A phenylalanine on a loop, flanked by arginines and acidic residues, is the landmark of this site on an antibiotic biosynthesis monooxygenase from Pseudomonadota.

Target sequence: MFSVIFEVHPNDGRKDDYLAQAKHLKPILETVDGFVDNERFESMLRPGWVLSHSTWRDEKSVVRWRTESEHHAVQEKGRFEIFRDYHLRIGDVTADTAPPKQAPVLERRFDETEVGKAKLVTFTEITPVKGAAFANQAELLPAHLGLDVNNGVVTDHDIWTSIYNPGKLALLVGWKDAKSADSWLPKQIEGIRGLRHRKVRVVRDYGRFDRREAPQYYPDVKGRETRHPELVSKAAAS

Starting design, a 74-residue helical minibinder: MSKLEETLEVMEEYVEDMPEFMTEEQQRELREAYEEYKRELEAKGDRVTEEDQRKYHRKLRRKADQLLGLDFAQ

In silico complex, binder last:
Amino acid sequence: MFSVIFEVHPNDGRKDDYLAQAKHLKPILETVDGFVDNERFESMLRPGWVLSHSTWRDEKSVVRWRTESEHHAVQEKGRFEIFRDYHLRIGDVTADTAPPKQAPVLERRFDETEVGKAKLVTFTEITPVKGAAFANQAELLPAHLGLDVNNGVVTDHDIWTSIYNPGKLALLVGWKDAKSADSWLPKQIEGIRGLRHRKVRVVRDYGRFDRREAPQYYPDVKGRETRHPELVSKAAAS
Amino acid sequence: MSKLEETLEVMEEYVEDMPEFMTEEQQRELREAYEEYKRELEAKGDRVTEEDQRKYHRKLRRKADQLLGLDFAQ
């Protein structure tokens, strides 16, 4: 099982354009061999930020999607023109409390990101029952789940509300290492109808500006336009 | 399964998956590097550690990135 964690900050007035593009591409994405699921969320801590979390059978399936979208190089340029900032963390799922049948937890890589401060990410998805008390104070979700985000080993976190499943919450937590992440499991609390907790070993960490771990799988593109200088030039001009 | 066997299984699968994105020459070079790393791991045998698993998979990833022109992870 392979996870893609895409955090994006659209330019002012461009969030609907991003979501419309995502909706347009969704039928195509669902035909990609090895695609499992995708969900989009809004940030509670960083207004205007959107999370796209996708689940894949393996890394090859993710690369297949990126290579099929090569004709979408114009779309990729359009995304960089509509995005103020973005951050990707991708990696192997090393633990999942509810693994899908088509994508078992099977460690495909043992390496980790050299660039990212978060070597492991936890993604905790929570569906509250109607009227659950903790859902009225969703900004306290880490504390509700027994996590102190100021414990010195959490590198970053955010709290997310699902766009696709209203009322569903997610807690995304970056950890300095896998051992630190193993020190915490989500606390059982009253009013949870569904919970899924995943651990992701981050193998690539990159964004709009830090491109050191960005994948370039196209030999003809890579041989000429390594590090995507056109995208940097367009981003600087907008 | 031993750490050696687990490491070689995962690395072999990585090498089998990457050719879809590579030229025949790049595939040959990646396979050659993997066979070298495999010999080094086999020489360790039962002394293969979790750190060795990370080290050798990182070497394999860096070789693949280098062949694809991603030589900036230094």
């Amino acid at each position: 099982m392979f996870s893609v964690i895409f955090e994006v900050h659209p330019n002012d007035g461009r969030k609907d354009d991003y979501l419309a593009q995502a909706k347009h591409l969704k039928p195509i994405l669902e035909t990609v061999d090895g695609f499992v699921d995708n969900e989009r969320f809004e940030s509670m801590l960083r207004p205007g930020w959107v999370l796209s979390h996708s689940t894949w059978r393996d890394e090859k399936s993710v690369v297949r999607w990126r290579t099929e979208s090569e004709h979408h190089a114009v779309q990729e340029k359009g995304r960089f023109e509509i995005f103020r900032d973005y951050h990707l963390r991708i990696g192997d799922v090393t633990a999942d409390t509810a693994p899908p049948k088509q994508a078992p937890v099977l460690e495909r890589r043992f390496d980790e990101t050299e660039v990212g401060k978060a070597k492991l990410v936890t993604f905790t998805e929570i569906t509250p029952v109607k009227g659950a008390a903790f859902a009225n104070q969703a900004e306290l979700l880490p504390a509700h789940l027994g996590l102190d985000v100021n414990n010195g080993v959490v590198t970053d976190h955010d709290i997310w509300t699902s766009i696709y499943n209203p009322g569903k919450l997610a807690l995304l937590v970056g950890w300095k290492d896998a051992k630190s992440a193993d020190s915490w499991l989500p606390k059982q609390i009253e009013g949870i109808r569904g919970l899924r907790h995943r651990k992701v070993r981050v193998v690539r960490d990159y964004g709009r500006f830090d491109r050191r771990e960005a994948p370039q799988y196209y030999p003809d593109v890579k041989g000429r336009e390594t590090r995507h200088p056109e995208l940097v030039s367009k981003a600087a001009a907008s | 399964m031993s750490k050696l066997e687990e490491t070689l299984e995962v690395m072999e699968e990585y090498v089998e998956d990457m050719p879809e994105f590579m030229t025949e020459e790049q595939q040959r070079e990646l396979r050659e590097a993997y066979e070298e790393y495999k010999r080094e791991l086999e020489a360790k045998g039962d002394r293969v550690t979790e750190e060795d698993q990370r080290k050798y998979h990182r070497k394999l990833r860096r070789k693949a990135d280098q062949l694809l022109g991603l030589d900036f992870a230094q």

Every structure here is computed, and every verdict on binding comes from a prediction rather than a measurement. Each step makes one or more replacements in the incumbent, the best binder design so far, and is judged against it.

## Step 1

Q: What does T7V + R61E, in helices 1 and 3, do?

A: The variant comes out behind in the prediction and is dropped. Binder Thr7 only grazes target Phe110, while binder Arg61 lies against target Arg109 and forms a salt bridge with Asp111. The variant cannot be placed reliably. Repulsion between the new glutamate and target Asp111 is plausible, but this pair cannot assign blame.

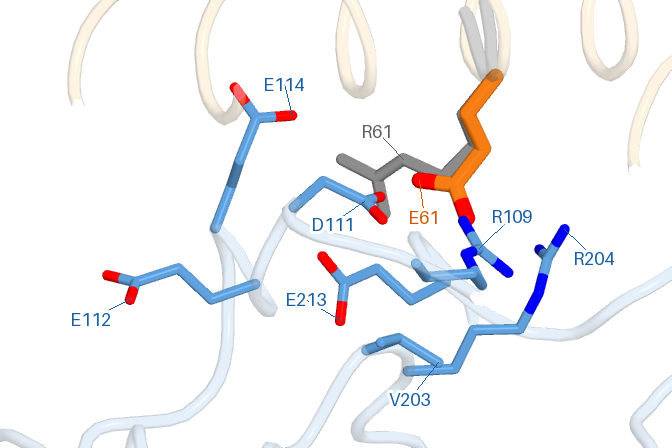
R61E laid onto the earlier pose near target Arg109, Asp111 and Arg204, with the old side chain gray, the new one orange and target residues blue. Only one of the repeated predictions is pictured each time, with dashes for its possible hydrogen bonds; the text goes by what most predictions agree on, which may be fewer bonds.

## Step 2

Q: How does H57A + G69N, in helix 3 and the tail beyond it, fare?

A: Predicted binding is about level, so the incumbent stays. Binder His57 touches target Arg109 and Asp111 and hydrogen-bonds to the Phe110 backbone; alanine keeps none of this. In a shifted pose, binder Asn69 takes over from Leu70 against target Gln216, and binder Arg58 bonds to the backbone of target Glu112. Gains may offset losses.

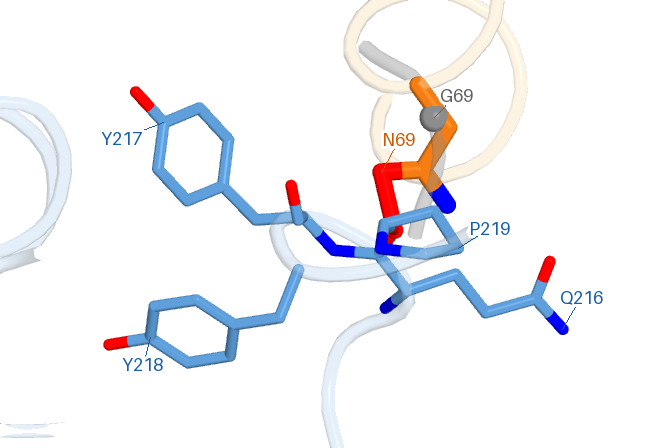
G69N near target Gln216 and Tyr217, with the old binder laid onto the new pose.

## Step 3

Q: What follows from V10I in helix 1?

A: The prediction hardly moves, and valine stays. Although the pose shifts, isoleucine rests on target Arg108 and Phe110 as valine does, so its extra carbon seems to add little.

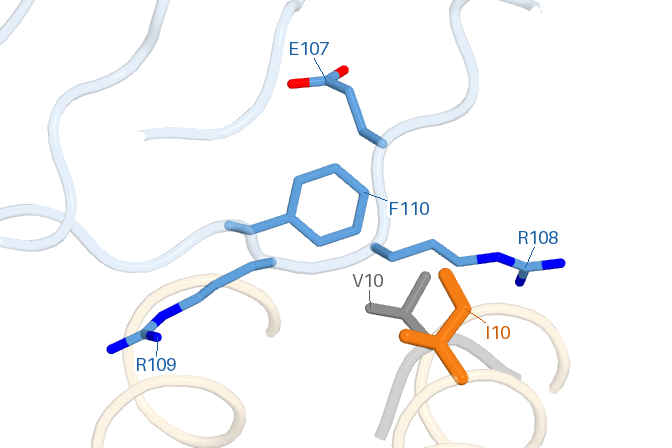
V10I beside target Arg108 and Phe110.

## Step 4

Q: How does Y14R + D65Y, in helices 1 and 3, compare?

A: It roughly ties in the prediction and is not kept. Binder Tyr14 only brushes the target, whereas Arg14 pairs with target Asp111, close to the like charge of Arg109. Binder Tyr65 trades a salt bridge with target Arg204 for packing and backbone hydrogen bonds along Pro215 to Tyr217. The pose shifts and packing is lost elsewhere, perhaps cancelling the new contacts.

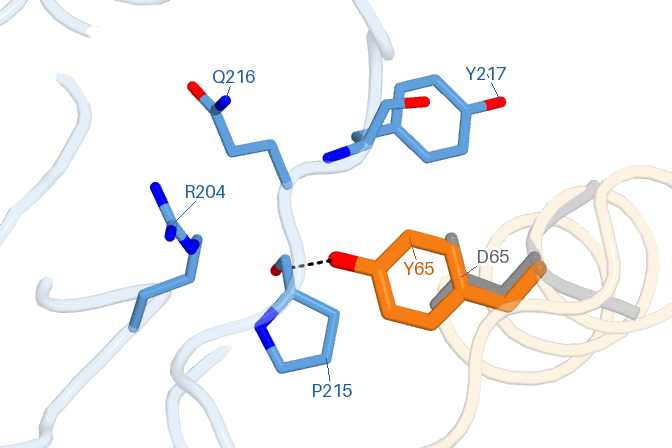
D65Y near target Arg204, Pro215 and Tyr217, with the old binder laid onto the new pose.

## Step 5

Q: What happens with H57M + G69N, in helix 3 and the tail?

A: The modelled interaction is much the same, and neither replacement is kept. Methionine touches target Asp111 but cannot supply histidine's side-chain hydrogen bond. As the pose shifts, binder Asn69 again stands in for Leu70 at target Gln216.

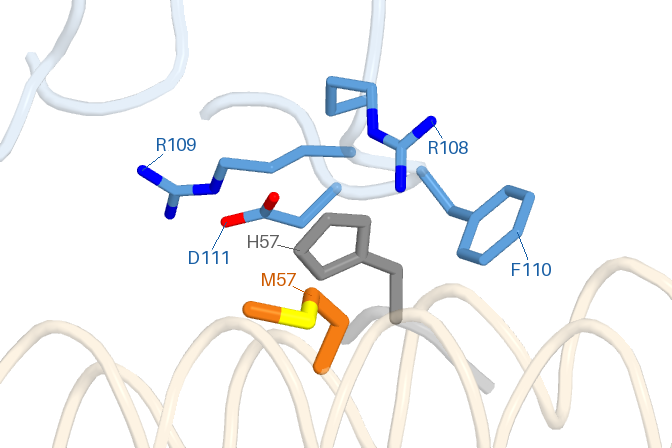
H57M beside target Arg109, Phe110 and Asp111.

## Step 6

Q: What is the effect of F72E in the tail?

A: There is no clear predicted change, so phenylalanine remains. Its ring lies against target Glu213, while glutamate finds no lasting partner in the shifted pose. That ring contact appears to contribute little.

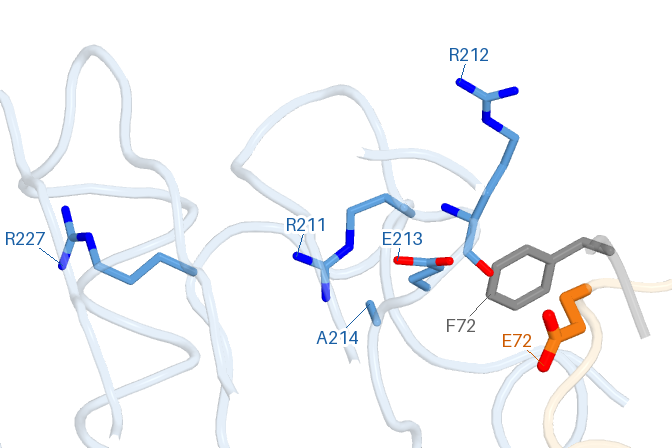
F72E near target Arg212 and Glu213.

## Step 7

Q: How does L67R in helix 3 fare?

A: It draws about level in the prediction and is set aside. Neither side chain holds a target contact. The pose moves and binder Leu70 leaves target Gln216, at no evident cost.

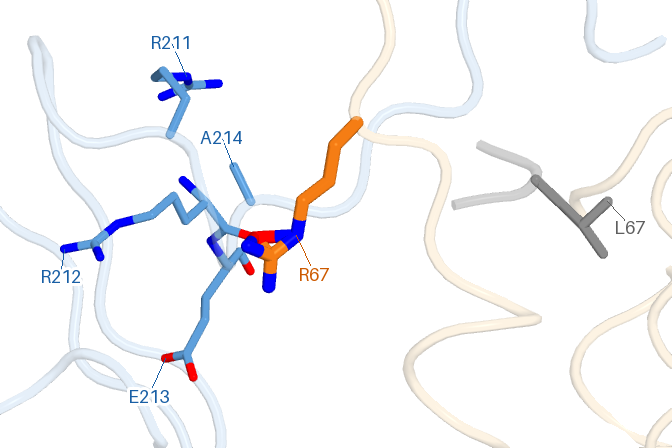
L67R near target Arg212 and Glu213, with the old binder laid onto the new pose.

## Step 8

Q: What about the opposite charge there, L67E?

A: Predicted binding is essentially unchanged, and leucine stays. The pose shifts, but glutamate also has no steady partner, which may explain why either charge is tolerated.

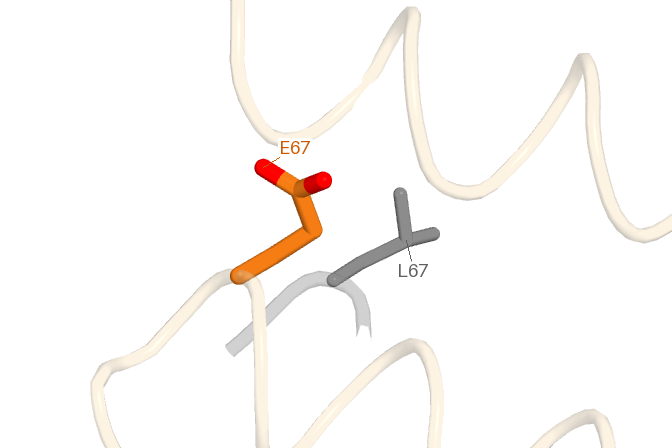
L67E, with no target residue close enough to draw.

## Step 9

Q: What does T23D, in the loop after helix 1, do?

A: It brings a predicted gain and becomes the incumbent. Neither threonine nor aspartate steadily touches the target. The pose shifts and binder Leu70 leaves target Gln216, but that also happens in neutral steps. These contacts do not explain the result.

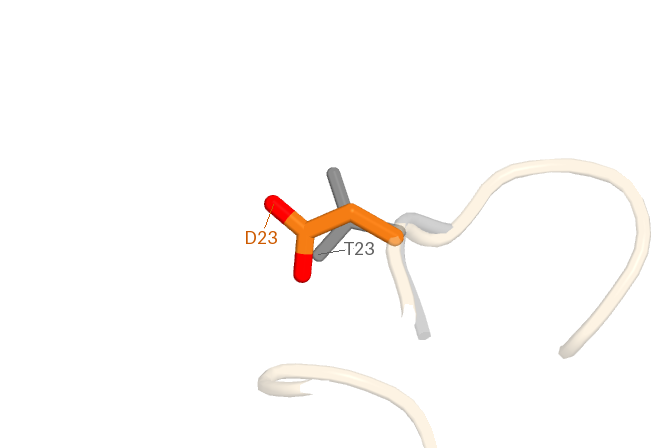
T23D, with the old binder laid onto the new pose and no target residue close enough to draw.

## Step 10

Q: What happens with R61E alone, in helix 3?

A: The modelled interaction gets weaker, so arginine stays. In this incumbent, binder Arg61 forms salt bridges with target Glu59 and Asp111 and lies against Arg109, Val203 and Arg204. Glutamate yields no dependable pose. Despite the nearby target arginines, the acidic partners seem to decide which charge fits, consistent with step 1.

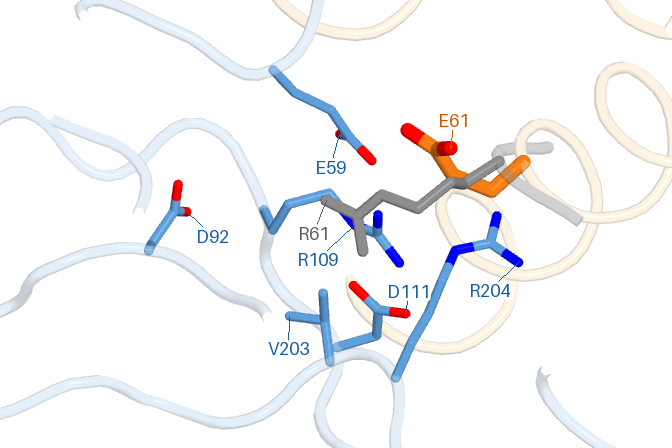
R61E among target Glu59, Arg109, Asp111 and Arg204.

## Step 11

Q: How does R54S in helix 3 compare?

A: The variant is a poorer predicted binder and is discarded. Binder Arg54 spans target Phe110 and Asp111, while serine, in a shifted pose, reaches only Asp111. The long side chain probably helps by covering the aromatic ring.

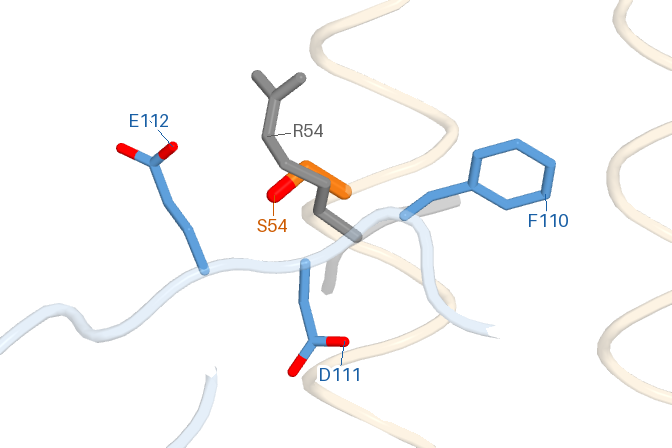
R54S beside target Phe110, Asp111 and Glu112.

## Step 12

Q: What comes of H57W in helix 3?

A: The result is a predicted loss, and the incumbent stands. Binder His57 hydrogen-bonds with target Arg109 and the Phe110 backbone. Tryptophan still lies along this loop but bonds to target Asp111 instead. Since alanine and methionine were tolerated in earlier pairs, bulk is a likelier cause than the lost bonds alone.

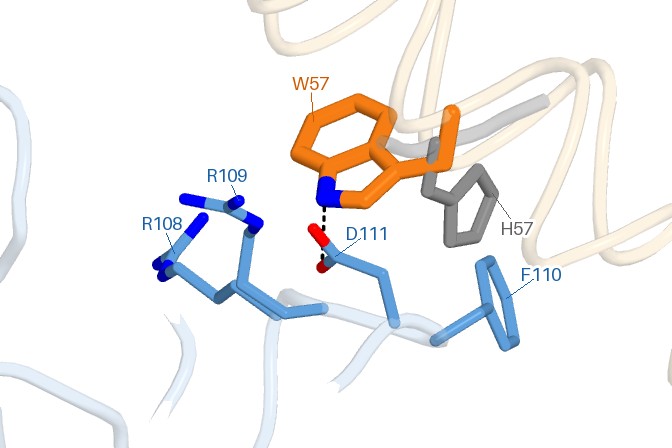
H57W beside target Arg109, Phe110 and Asp111.

## Step 13

Q: How does Q53R in helix 3 fare?

A: It falls behind in the prediction and is dropped. Both side chains touch target Phe110, but with arginine present, binder Glu6 loses its contact with that ring. The longer, positive side chain may crowd it or draw it away.

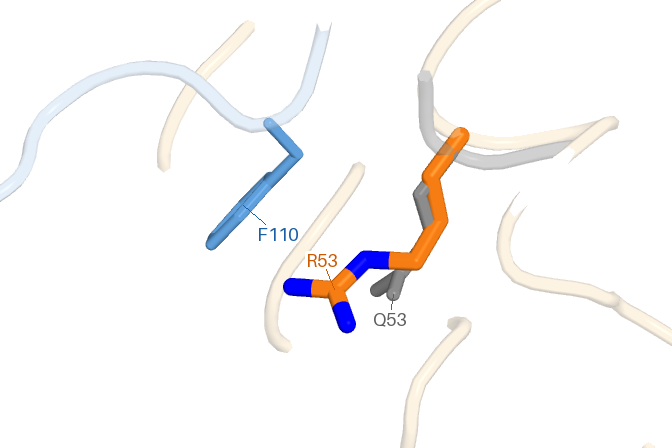
Q53R beside target Phe110.

## Step 14

Q: What is the effect of A73L, near the end of the tail?

A: The modelled interaction weakens, so alanine stays. Binder Ala73 nestles against target Phe6, and its backbone hydrogen-bonds to target Arg66. Leucine loses both contacts as the pose shifts, suggesting that there is room only for a small side chain.

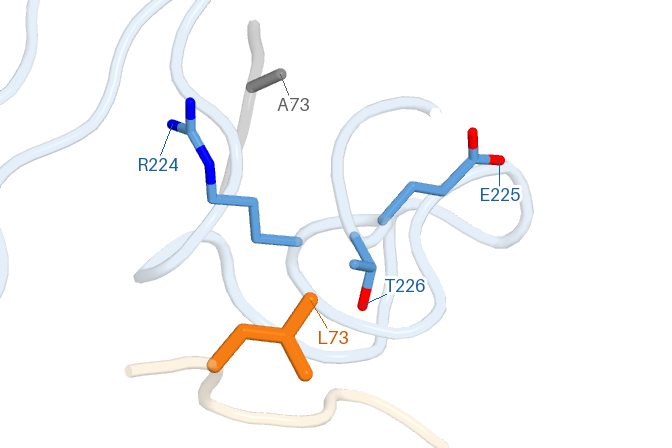
A73L near target Arg224, Glu225 and Thr226, with the old binder laid onto the new pose.

## Step 15

Q: What does H57M + Q66V, both in helix 3, do?

A: The pair comes out ahead in the prediction, and both are carried forward. Binder Gln66 touches target Tyr218; valine keeps that contact and adds target Val221. Binder Met57 retains target Asp111 but gives up histidine's hydrogen bonds and its contact with Phe110. Binder Asp17 also loses its salt bridge to target Lys60, and binder Arg61 its packing against target Arg109. A better nonpolar fit may outweigh these losses, though neither replacement is tested alone.

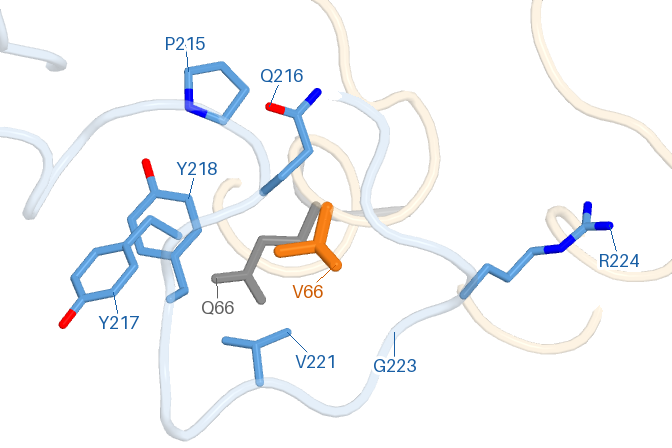
Q66V near target Tyr218 and Val221.

## Step 16

Q: How does P19L in helix 1 compare?

A: It is a better predicted binder and becomes the incumbent. Neither residue has a steady target contact, but nearby binder Asp17 regains its salt bridge with target Lys60. Leucine suits a helix better than proline does, so the effect may work through the backbone.

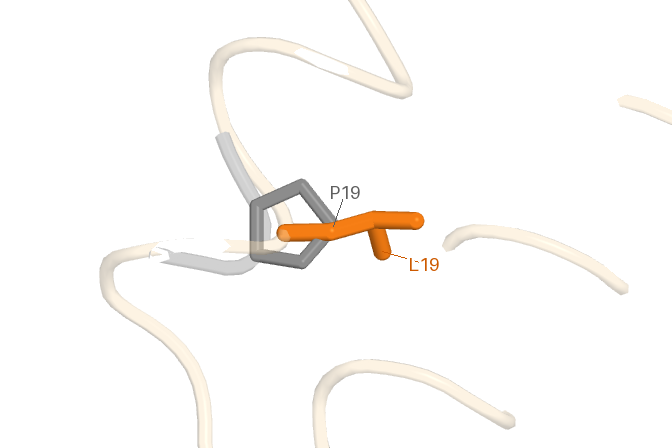
P19L, with no target residue close enough to draw.

## What the target wants

The best design carries T23D + H57M + Q66V + P19L. It comes out far ahead of the start in the prediction, with a confidently modelled interface.

Final sequence: MSKLEETLEVMEEYVEDMLEFMDEEQQRELREAYEEYKRELEAKGDRVTEEDQRKYMRKLRRKADVLLGLDFAQ

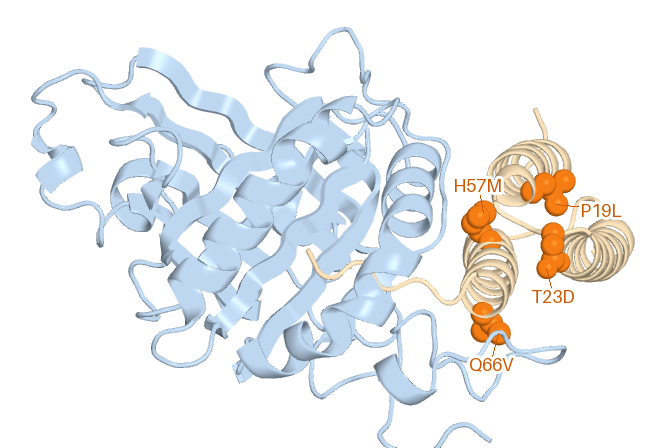
The final complex, with the target pale blue, the binder pale orange and side chains that differ from the start as orange spheres.

The predictions favor a binder that surrounds target Phe110, here with Glu6, Val10, Gln53 and a long Arg54. They also favor matched charges. Binder Arg61 pairs with target Asp111, and binder Arg58 and Arg62 with target Glu114. Acidic residues on helix 1 meet target Arg108, Lys60 and Arg64, while binder Asp65 meets target Arg204.

Modest nonpolar side chains fill out the modelled interface: binder Met57 along target Arg109 and Asp111, binder Val66 against target Tyr218 and Val221, and a small binder Ala73 against target Phe6. The tail adds backbone hydrogen bonds, and its Phe72, dispensable in the early pose, now lies among target Val62, Ile90 and Pro215. Without touching the target steadily, binder Asp23 and Leu19 each bring a predicted gain.

In the binder, the predictions argue against glutamate at 61, a short serine at 54, arginine at 53, and the bulk of tryptophan at 57 or leucine at 73.